# Recognition of a cyclic nucleotide-binding domain-containing protein by a nanobody

The starting design was a 120-residue nanobody modelled against a cyclic nucleotide-binding domain-containing protein from Hyphomicrobiales.

Target sequence: MDFRQLARGLGTVINYAAGDVVFREGDEPAHAYIVLTGRIEVSSRGKLIEEVSEGRAFGIVSLIDRKPRSATAKAIAPSEIALVDAKQFRFMVETTPNFIWYVLSEVVDRLRATNSAL

Starting nanobody: QVQLVESGGGLVQAGGSLRLSCAASGSTSNLVYMGWYRQAPGKQRELVAAINPGDITLYGDFVKGRFTISRGNAKNTVYLQMNSLSVEDTAVYYCAANILGPGGTVNLYWGQGTQVTVSS

Here is the predicted structure of the unmutated complex.
């Protein structure tokens, strides 16, 4: 499932340089993120959880539960990212067939990656 | 293939109103939403408003209640009523349709755009 065009159309596109931090552990959530191009590293308490590649998402959990970020996200290559706020995310969920399954898949993948890093 | 035809752009004085129209034709049976985007010179294309077949709407933050998106009687037609226009609203306005394709992909189709110019 590829929702990059949907995210580009509804969200805000931001370019990150390699090494740029997208958000840190403890930050208040404002967006979910879909990688249009590039690569993002997700880590928690110094442990690598997962690298997130093109077409994948990160930052969804805190947007759903409204709790502070549980991980740090950093660009490890020049990256073009679609930022999706809570209203845009809800619109995508309510209007787009299979988007909720894409979200569930991303959350499940992150959960498994976190477990593997333990 | 999907084709989108915009109309209603033009020159209007600040404080004025304008109504844009768009009709979609072609393979539209799996429409996710239709909407309006705008692009001013030197700026990124940004969402103005979107509406789905169930009348759920989304507006860009800059709209602040000034614009209203609606669907026509034909479900493949959308309108944008723009009130209280200012010079910052000057842009090319694009109709867009987001359609679910094979394998669950989502495709965004664009019109050619219609110029809206707001004079002071």
């Amino acid at each position: 499932m590829d929702f990059r065009q949907l995210a580009r159309g509804l969200g805000t596109v931001i370019n990150y340089a390699a090494g740029d931090v997208v958000f840190r552990e403890g930050d208040e959530p404002a967006h979910a993120y879909i990688v249009l191009t590039g690569r993002i590293e997700v880590s928690s308490r110094g442990k690598l959880i997962e690298e997130v590649s093109e077409g994948r998402a990160f930052g969804i959990v805190s947007l759903i539960d409204r709790k502070p970020r549980s991980a740090t996200a950093k660009a490890i290559a020049p990256s073009e990212i679609a930022l999706v706020d809570a209203k845009q995310f809800r619109f995508m969920v309510e209007t787009t067939p299979n988007f909720i399954w894409y979200v569930l898949s991303e959350v499940v993948d992150r959960l498994r990656a976190t477990n593997s890093a333990l | 293939q999907v084709q989108l035809v915009e109309s209603g752009g033009g020159l209007v004085q600040a404080g004025g109103s304008l109504r844009l129209s768009c009709a979609a034709s072609g393979s539209t049976s799996n429409l996710v939403y239709m909407g309006w985007y705008r692009q001013a010179p030197g700026k990124q294309r940004e969402l103005v408003a979107a509406i789905n077949p169930g009348d759920i709407t989304l507006y860009g933050d800059f709209v602040k209640g000034r614009f209203t998106i609606s669907r026509g009687n034909a479900k493949n037609t959308v309108y944008l009523q723009m009130n209280s226009l200012s010079v910052e609203d000057t842009a090319v306005y694009y109709c867009a349709a987001n359609i679910l394709g094979p394998g669950g992909t989502v495709n965004l189709y664009w019109g050619q755009g219609t110029q809206v110019t707001v004079s002071s």

Residues are numbered sequentially along each chain, without an antibody scheme. All structures and binding outcomes here were predicted by computation, and none was tested experimentally.

The nanobody lay across two stretches of the target, one near each end of its sequence. In CDR1, Y33 rested on target L6, L10 and F91, and V32 on target T96. In CDR2, A50, I56 and L58 gathered around target F91, while N52 met target T95. CDR3 reached target F3, L6 and P97. From the framework, Y37 hydrogen-bonded to the backbone of target G9, and D61 formed a salt bridge with target K87.

Each step was made from, and compared with, the best design so far, called the baseline.

## Step 1: N52S/L58Y/L100R

Binder N52 lay against target T95, L58 against target K87, Q88 and F91, and L100 against target P97. Replacing all three left predicted binding essentially unchanged, and the baseline stood. Each new residue kept the same partners, and Y58 added a hydrogen bond to target Q88 that brought the combination no evident benefit.

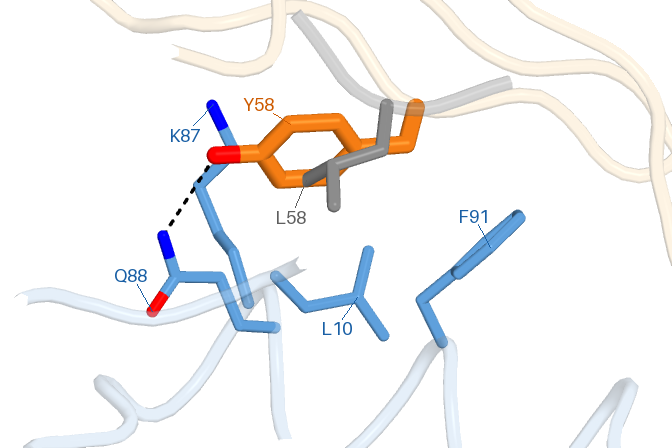
L58Y beside target L10, K87, Q88 and F91, with the old side chain gray, the new one orange and target residues blue. Only one of the repeated predictions is pictured each time, with dashes for its possible hydrogen bonds; the description keeps to bonds found in a majority of the models.

## Step 2: V32T/N52Q

Binder V32 and N52 contacted target T96 and T95, respectively. The mutations were predicted to impair binding and were dropped. The variant could not be placed reliably on the target. Possibly glutamine was too long for its site, or threonine too polar.

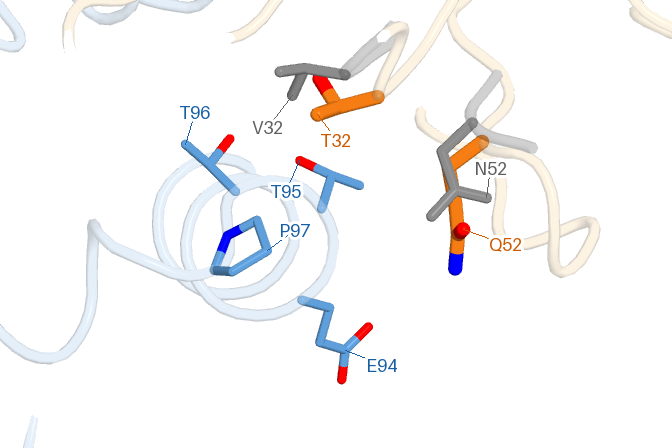
V32T/N52Q near target E94, T95, T96 and P97.

## Step 3: G54R/L108M

Binder G54 had no consistent partner, and L108 only grazed target G9. The pair gave a predicted gain and entered the baseline.

R54 hydrogen-bonded to the backbone of target E94, while M108 brushed target Q5 and G9. Elsewhere, binder N52 gained a hydrogen bond to target T95, and V106 loosened its hold on target F3 and L6. The new polar contacts plausibly outweighed that loss, although neither mutation was tested alone.

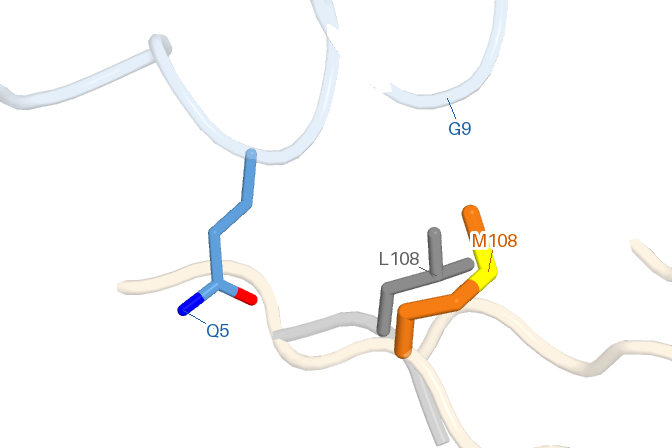
L108M near target Q5 and G9.

## Step 4: A50W/N52L

Binder A50 sat against target F91, and N52 both contacted and hydrogen-bonded to target T95. A large predicted loss followed, so neither mutation was kept. No dependable binding mode emerged. Tryptophan may have overfilled a space suited to a methyl group, and leucine could not supply the amide's hydrogen bond.

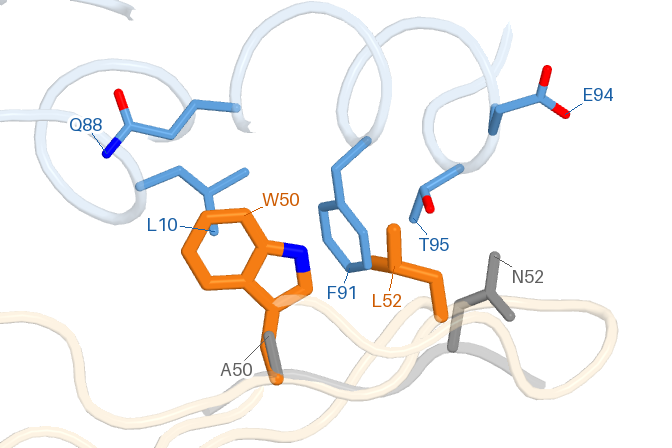
A50W/N52L laid onto the earlier pose, with target L10, Q88, F91, E94 and T95.

## Step 5: V32L/I56L

In the baseline, V32 touched target T95 and T96, and I56 touched target F91 and E94. These conservative mutations were expected to enhance affinity and were carried forward. L32 now met target T96 and P97, while L56 retained its predecessor's partners. Moving the side-chain branch away from the backbone may have eased the fit at either site.

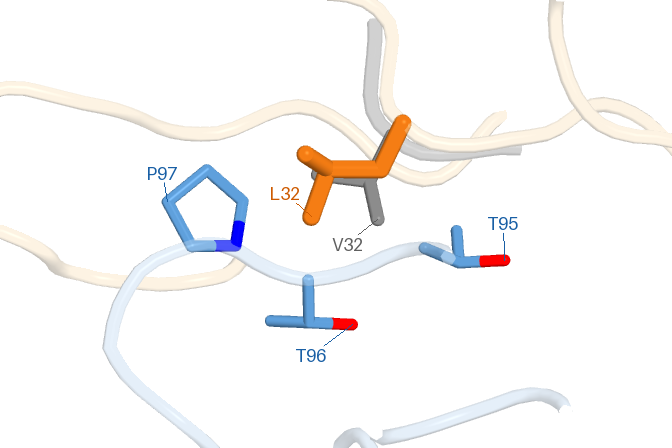
V32L beside target T95, T96 and P97.

## Step 6: N98S/V106S

In CDR3, binder N98 skimmed target L6, and V106 leaned on target F3. The two serines were predicted to improve binding and joined the baseline.

S98 had no regular partner, and S106 only brushed target Q5 and L6. Binder L32 also lost its packing with target P97, as did Y33 with target T95. The contacts did not explain the gain.

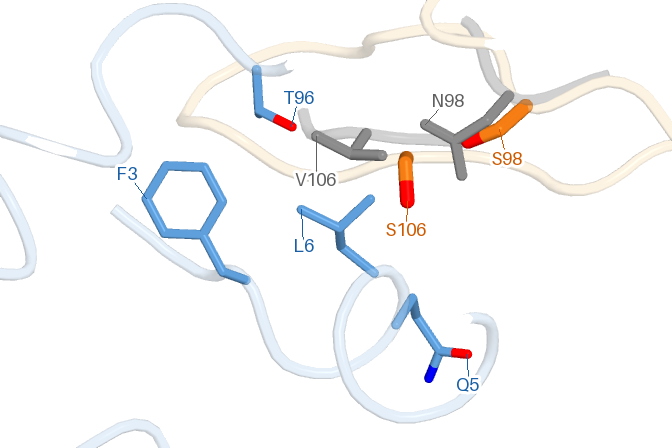
N98S/V106S with target F3, Q5, L6 and T96.

## Step 7: L32V/Y59L

Binder L32 rested on target T96, and Y59 made glancing contact with target K87. The result was a predicted loss, leaving the baseline in place. V32 contacted target T95 and T96, L59 stayed marginal, and Y33 gained packing against target L6. Nothing in these contacts clearly accounted for the loss.

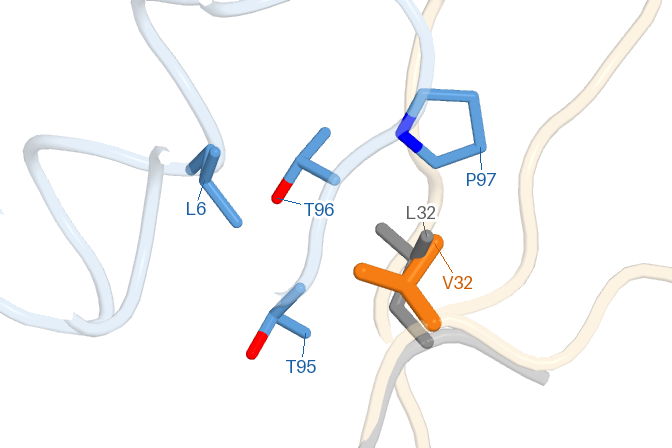
L32V with target L6, T95, T96 and P97.

## Step 8: L32V/M108L

This step restored two starting residues, replacing L32, which lay on target T96, and M108, which grazed target G9. The reversion was expected to reduce affinity and was set aside. V32 again met target T95 and T96, and L108 remained peripheral. As the mutation shared with step 7, L32V was the likelier cause in this background.

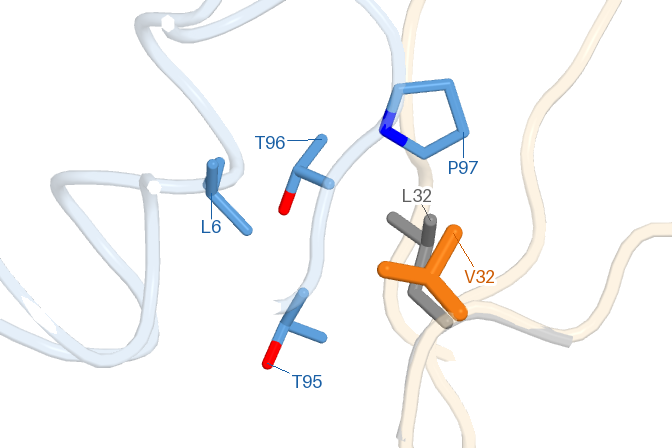
L32V beside target L6, T95, T96 and P97.

## Step 9: A50W/T105N

Binder A50 abutted target F91, whereas T105 scarcely reached target D2. The mutations were predicted to impair binding severely and were discarded. Modelling gave no trustworthy complex. Tryptophan at position 50 had now behaved alike with different companions, suggesting too little room beside target F91.

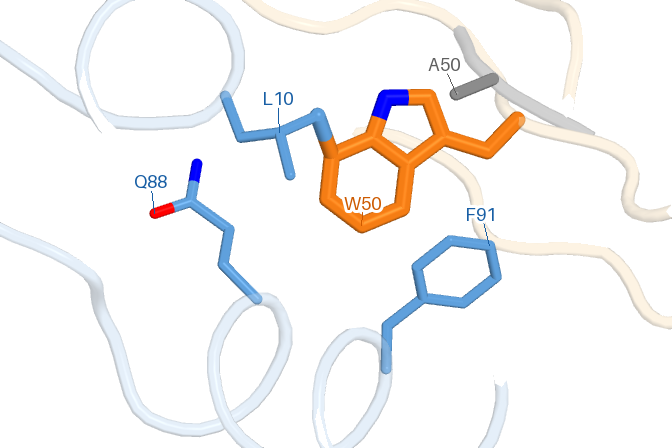
A50W with target L10, Q88 and F91.

## Step 10: L32V/Y59L/L100G

Binder L32 contacted target T96, Y59 brushed target K87, and L100 lay against target P97. Together the mutations produced a predicted gain, and all three were adopted.

V32 only skimmed target L6, T95 and T96, and G100 made no lasting contact. However, the backbone of L59 hydrogen-bonded to target K87, Y33 gained packing with target L6, and framework L47 with target L10. The variant differed from that of step 7 only by L100G, so glycine made the difference in this background. Removing the side chain, or freeing the CDR3 backbone, may have let the nanobody settle better elsewhere.

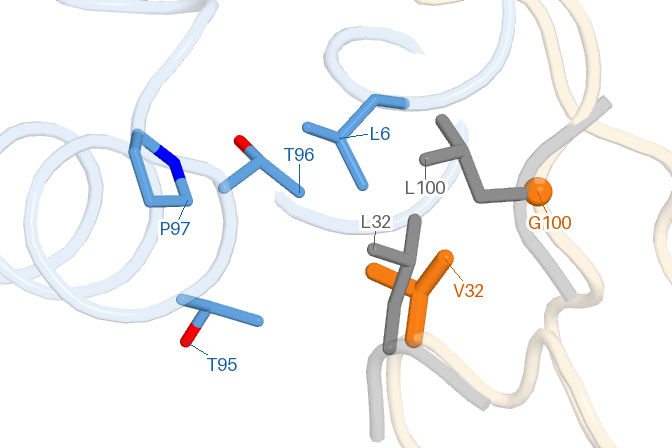
L32V/L100G with target L6, T95, T96 and P97.

## Step 11: N52L/T57I

Binder N52 nestled against target F91 and T95, hydrogen-bonding to the latter, while T57 lightly touched target F91. Affinity was expected to fall sharply, and the baseline was retained. The variant's placement was uncertain. As in step 4, losing the polar side chain at position 52 was a plausible cause, though it was never isolated.

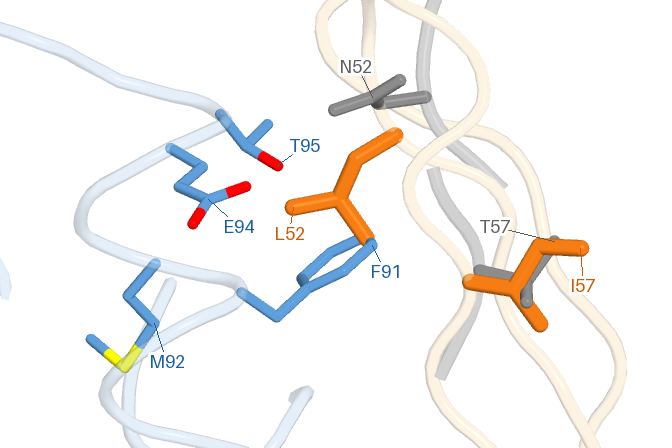
N52L/T57I laid onto the earlier pose, with target F91, M92, E94 and T95.

## Step 12: R54Y/L56Y

Binder R54 hydrogen-bonded to the backbone of target E94, and L56 covered target F91 and E94. The tyrosines brought a predicted loss and were not kept. Y54 merely grazed target E94 and T95. Y56 contacted and hydrogen-bonded to target E94 but left target F91. Its new bond apparently could not repay the lost arginine bond and nonpolar packing.

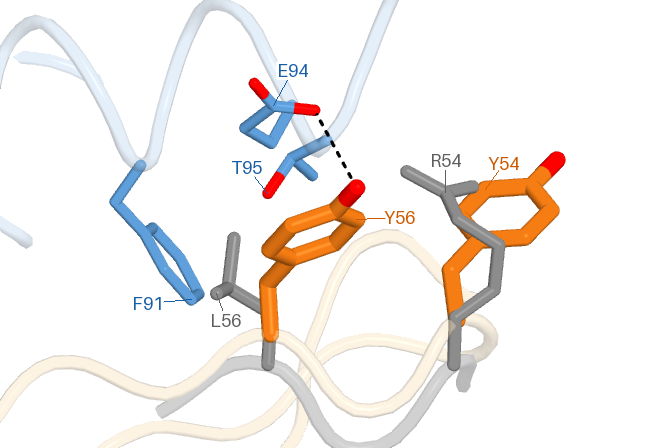
R54Y/L56Y beside target F91, E94 and T95.

## Step 13: G103K/G104K

Binder G103 shared a backbone-to-backbone hydrogen bond with target D2, and G104 brushed target D2 and F3. The lysines were predicted to impair binding greatly and were rejected.

K103 found no stable partner, K104 just reached target M1 and D2, and T105 lost its own backbone bond to target D2. Glycine permits backbone angles that other residues disfavor, and the loop probably needed this freedom to pair with the target's N terminus.

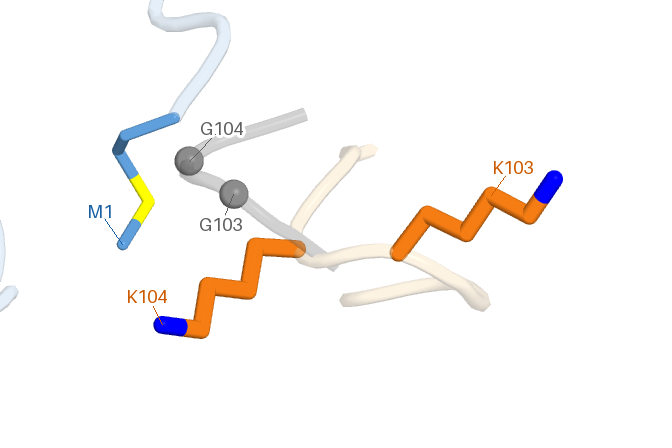
G103K/G104K near target M1, with the old binder laid onto the new pose.

## Step 14: R54D/L58I

Binder R54 bonded to the backbone of target E94, and L58 sat among target L10, K87, Q88 and F91. The predicted loss was large, and the baseline held. No reliable pose was obtained. Aspartate may have been repelled by target E94, and the beta-branched isoleucine may have fitted poorly.

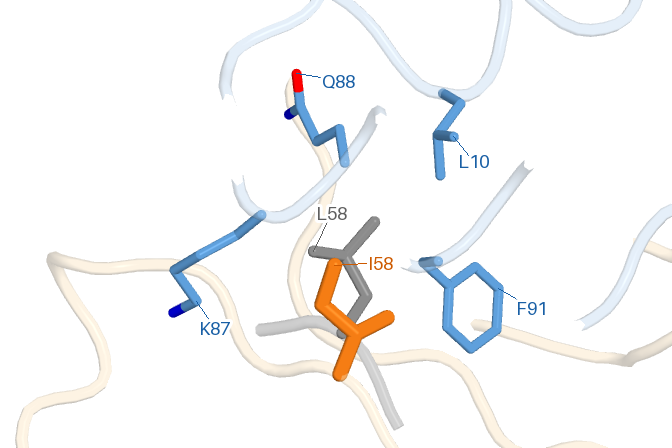
L58I among target L10, K87, Q88 and F91.

## Step 15: G103L/S106D

Binder G103 paired with the backbone of target D2, while S106 lay loosely by target Q5 and L6. These mutations were expected to reduce affinity strongly and were dropped. D106 remained marginal, but L103 disengaged and T105 again lost its bond to target D2. Similar results with lysine and leucine pointed to a need for glycine at position 103, although both came with another mutation.

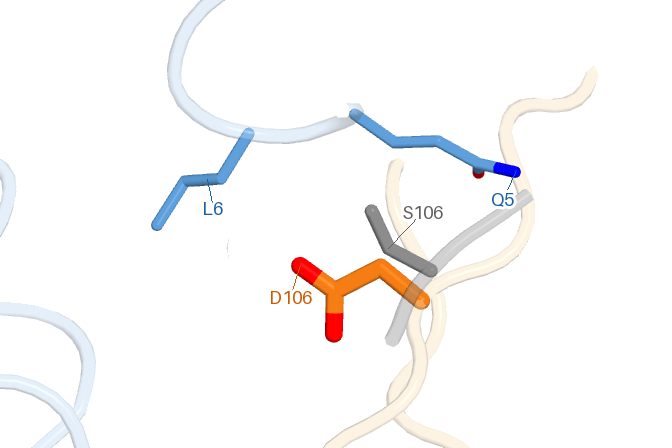
S106D near target Q5 and L6.

## Step 16: Y33V/L59D

Binder Y33 spanned target L6, L10 and F91, and the L59 backbone bonded to target K87. A large predicted loss ruled the pair out.

V33 reached only target F91, and D59 had no persistent contact. Binder G103 and T105 lost their bonds to target D2, although M108 gained a backbone hydrogen bond to target Q5. Valine was probably too small to bridge the two target helices, and the aspartate may have contributed.

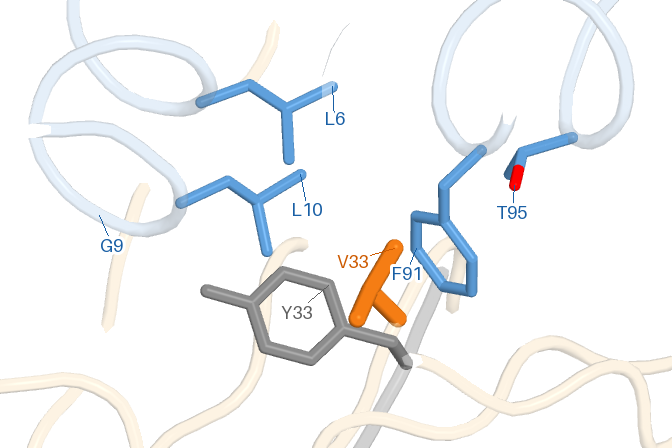
Y33V with target L6, G9, L10, F91 and T95.

## Step 17: L59Y/G104Y

Binder L59 bonded through its backbone to target K87, and G104 skimmed target D2 and F3. The mutations were predicted to impair binding and were not adopted. Y59 preserved the backbone bond. Y104 lay against target M1 and N98 and hydrogen-bonded to the latter, but binder T105 lost its bond to target D2. The added contacts seemed worth less than intact backbone pairing.

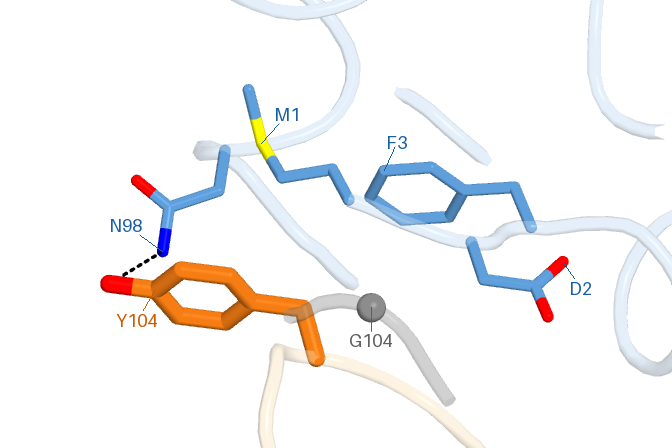
G104Y with target M1, D2, F3 and N98.

## The resulting design

The best design came from step 10. It carried G54R/I56L/Y59L/N98S/L100G/V106S/L108M, with position 32 back at valine. Its interface was modelled with confidence, and its predicted gain over the start was large.

Final nanobody: QVQLVESGGGLVQAGGSLRLSCAASGSTSNLVYMGWYRQAPGKQRELVAAINPRDLTLLGDFVKGRFTISRGNAKNTVYLQMNSLSVEDTAVYYCAASIGGPGGTSNMYWGQGTQVTVSS

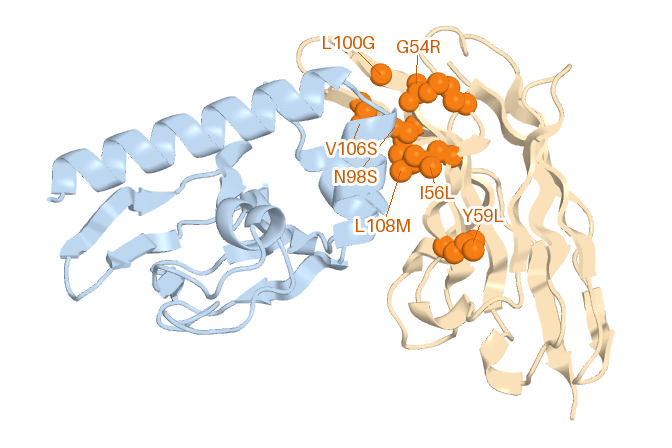
The whole final complex, with the target pale blue, the binder pale orange and side chains that differ from the start as orange spheres.

## What this target wants from a binder

The predictions favored a nonpolar core around target L6, L10 and F91. The binder supplied it with an aromatic ring at position 33, a small side chain at 50, and leucines at 47, 56 and 58.

Around that core, they favored a short polar residue at binder position 52, facing target T95, and arginine at 54, reaching the backbone of target E94. Binder Y37 and D61 held target G9 and K87 but were never varied. Position 59 bonded through its backbone with either leucine or tyrosine. In CDR3, glycines were favored at 100, 103 and 104, with the backbones of 103 and 105 paired to target D2.

The predictions disfavored variants with tryptophan at binder position 50, leucine or glutamine at 52, aspartate or tyrosine at 54, valine at 33, or side chains at 103 and 104, although each was tested alongside another mutation. New side-chain contacts were not favored when they came at the expense of core packing or backbone hydrogen bonds.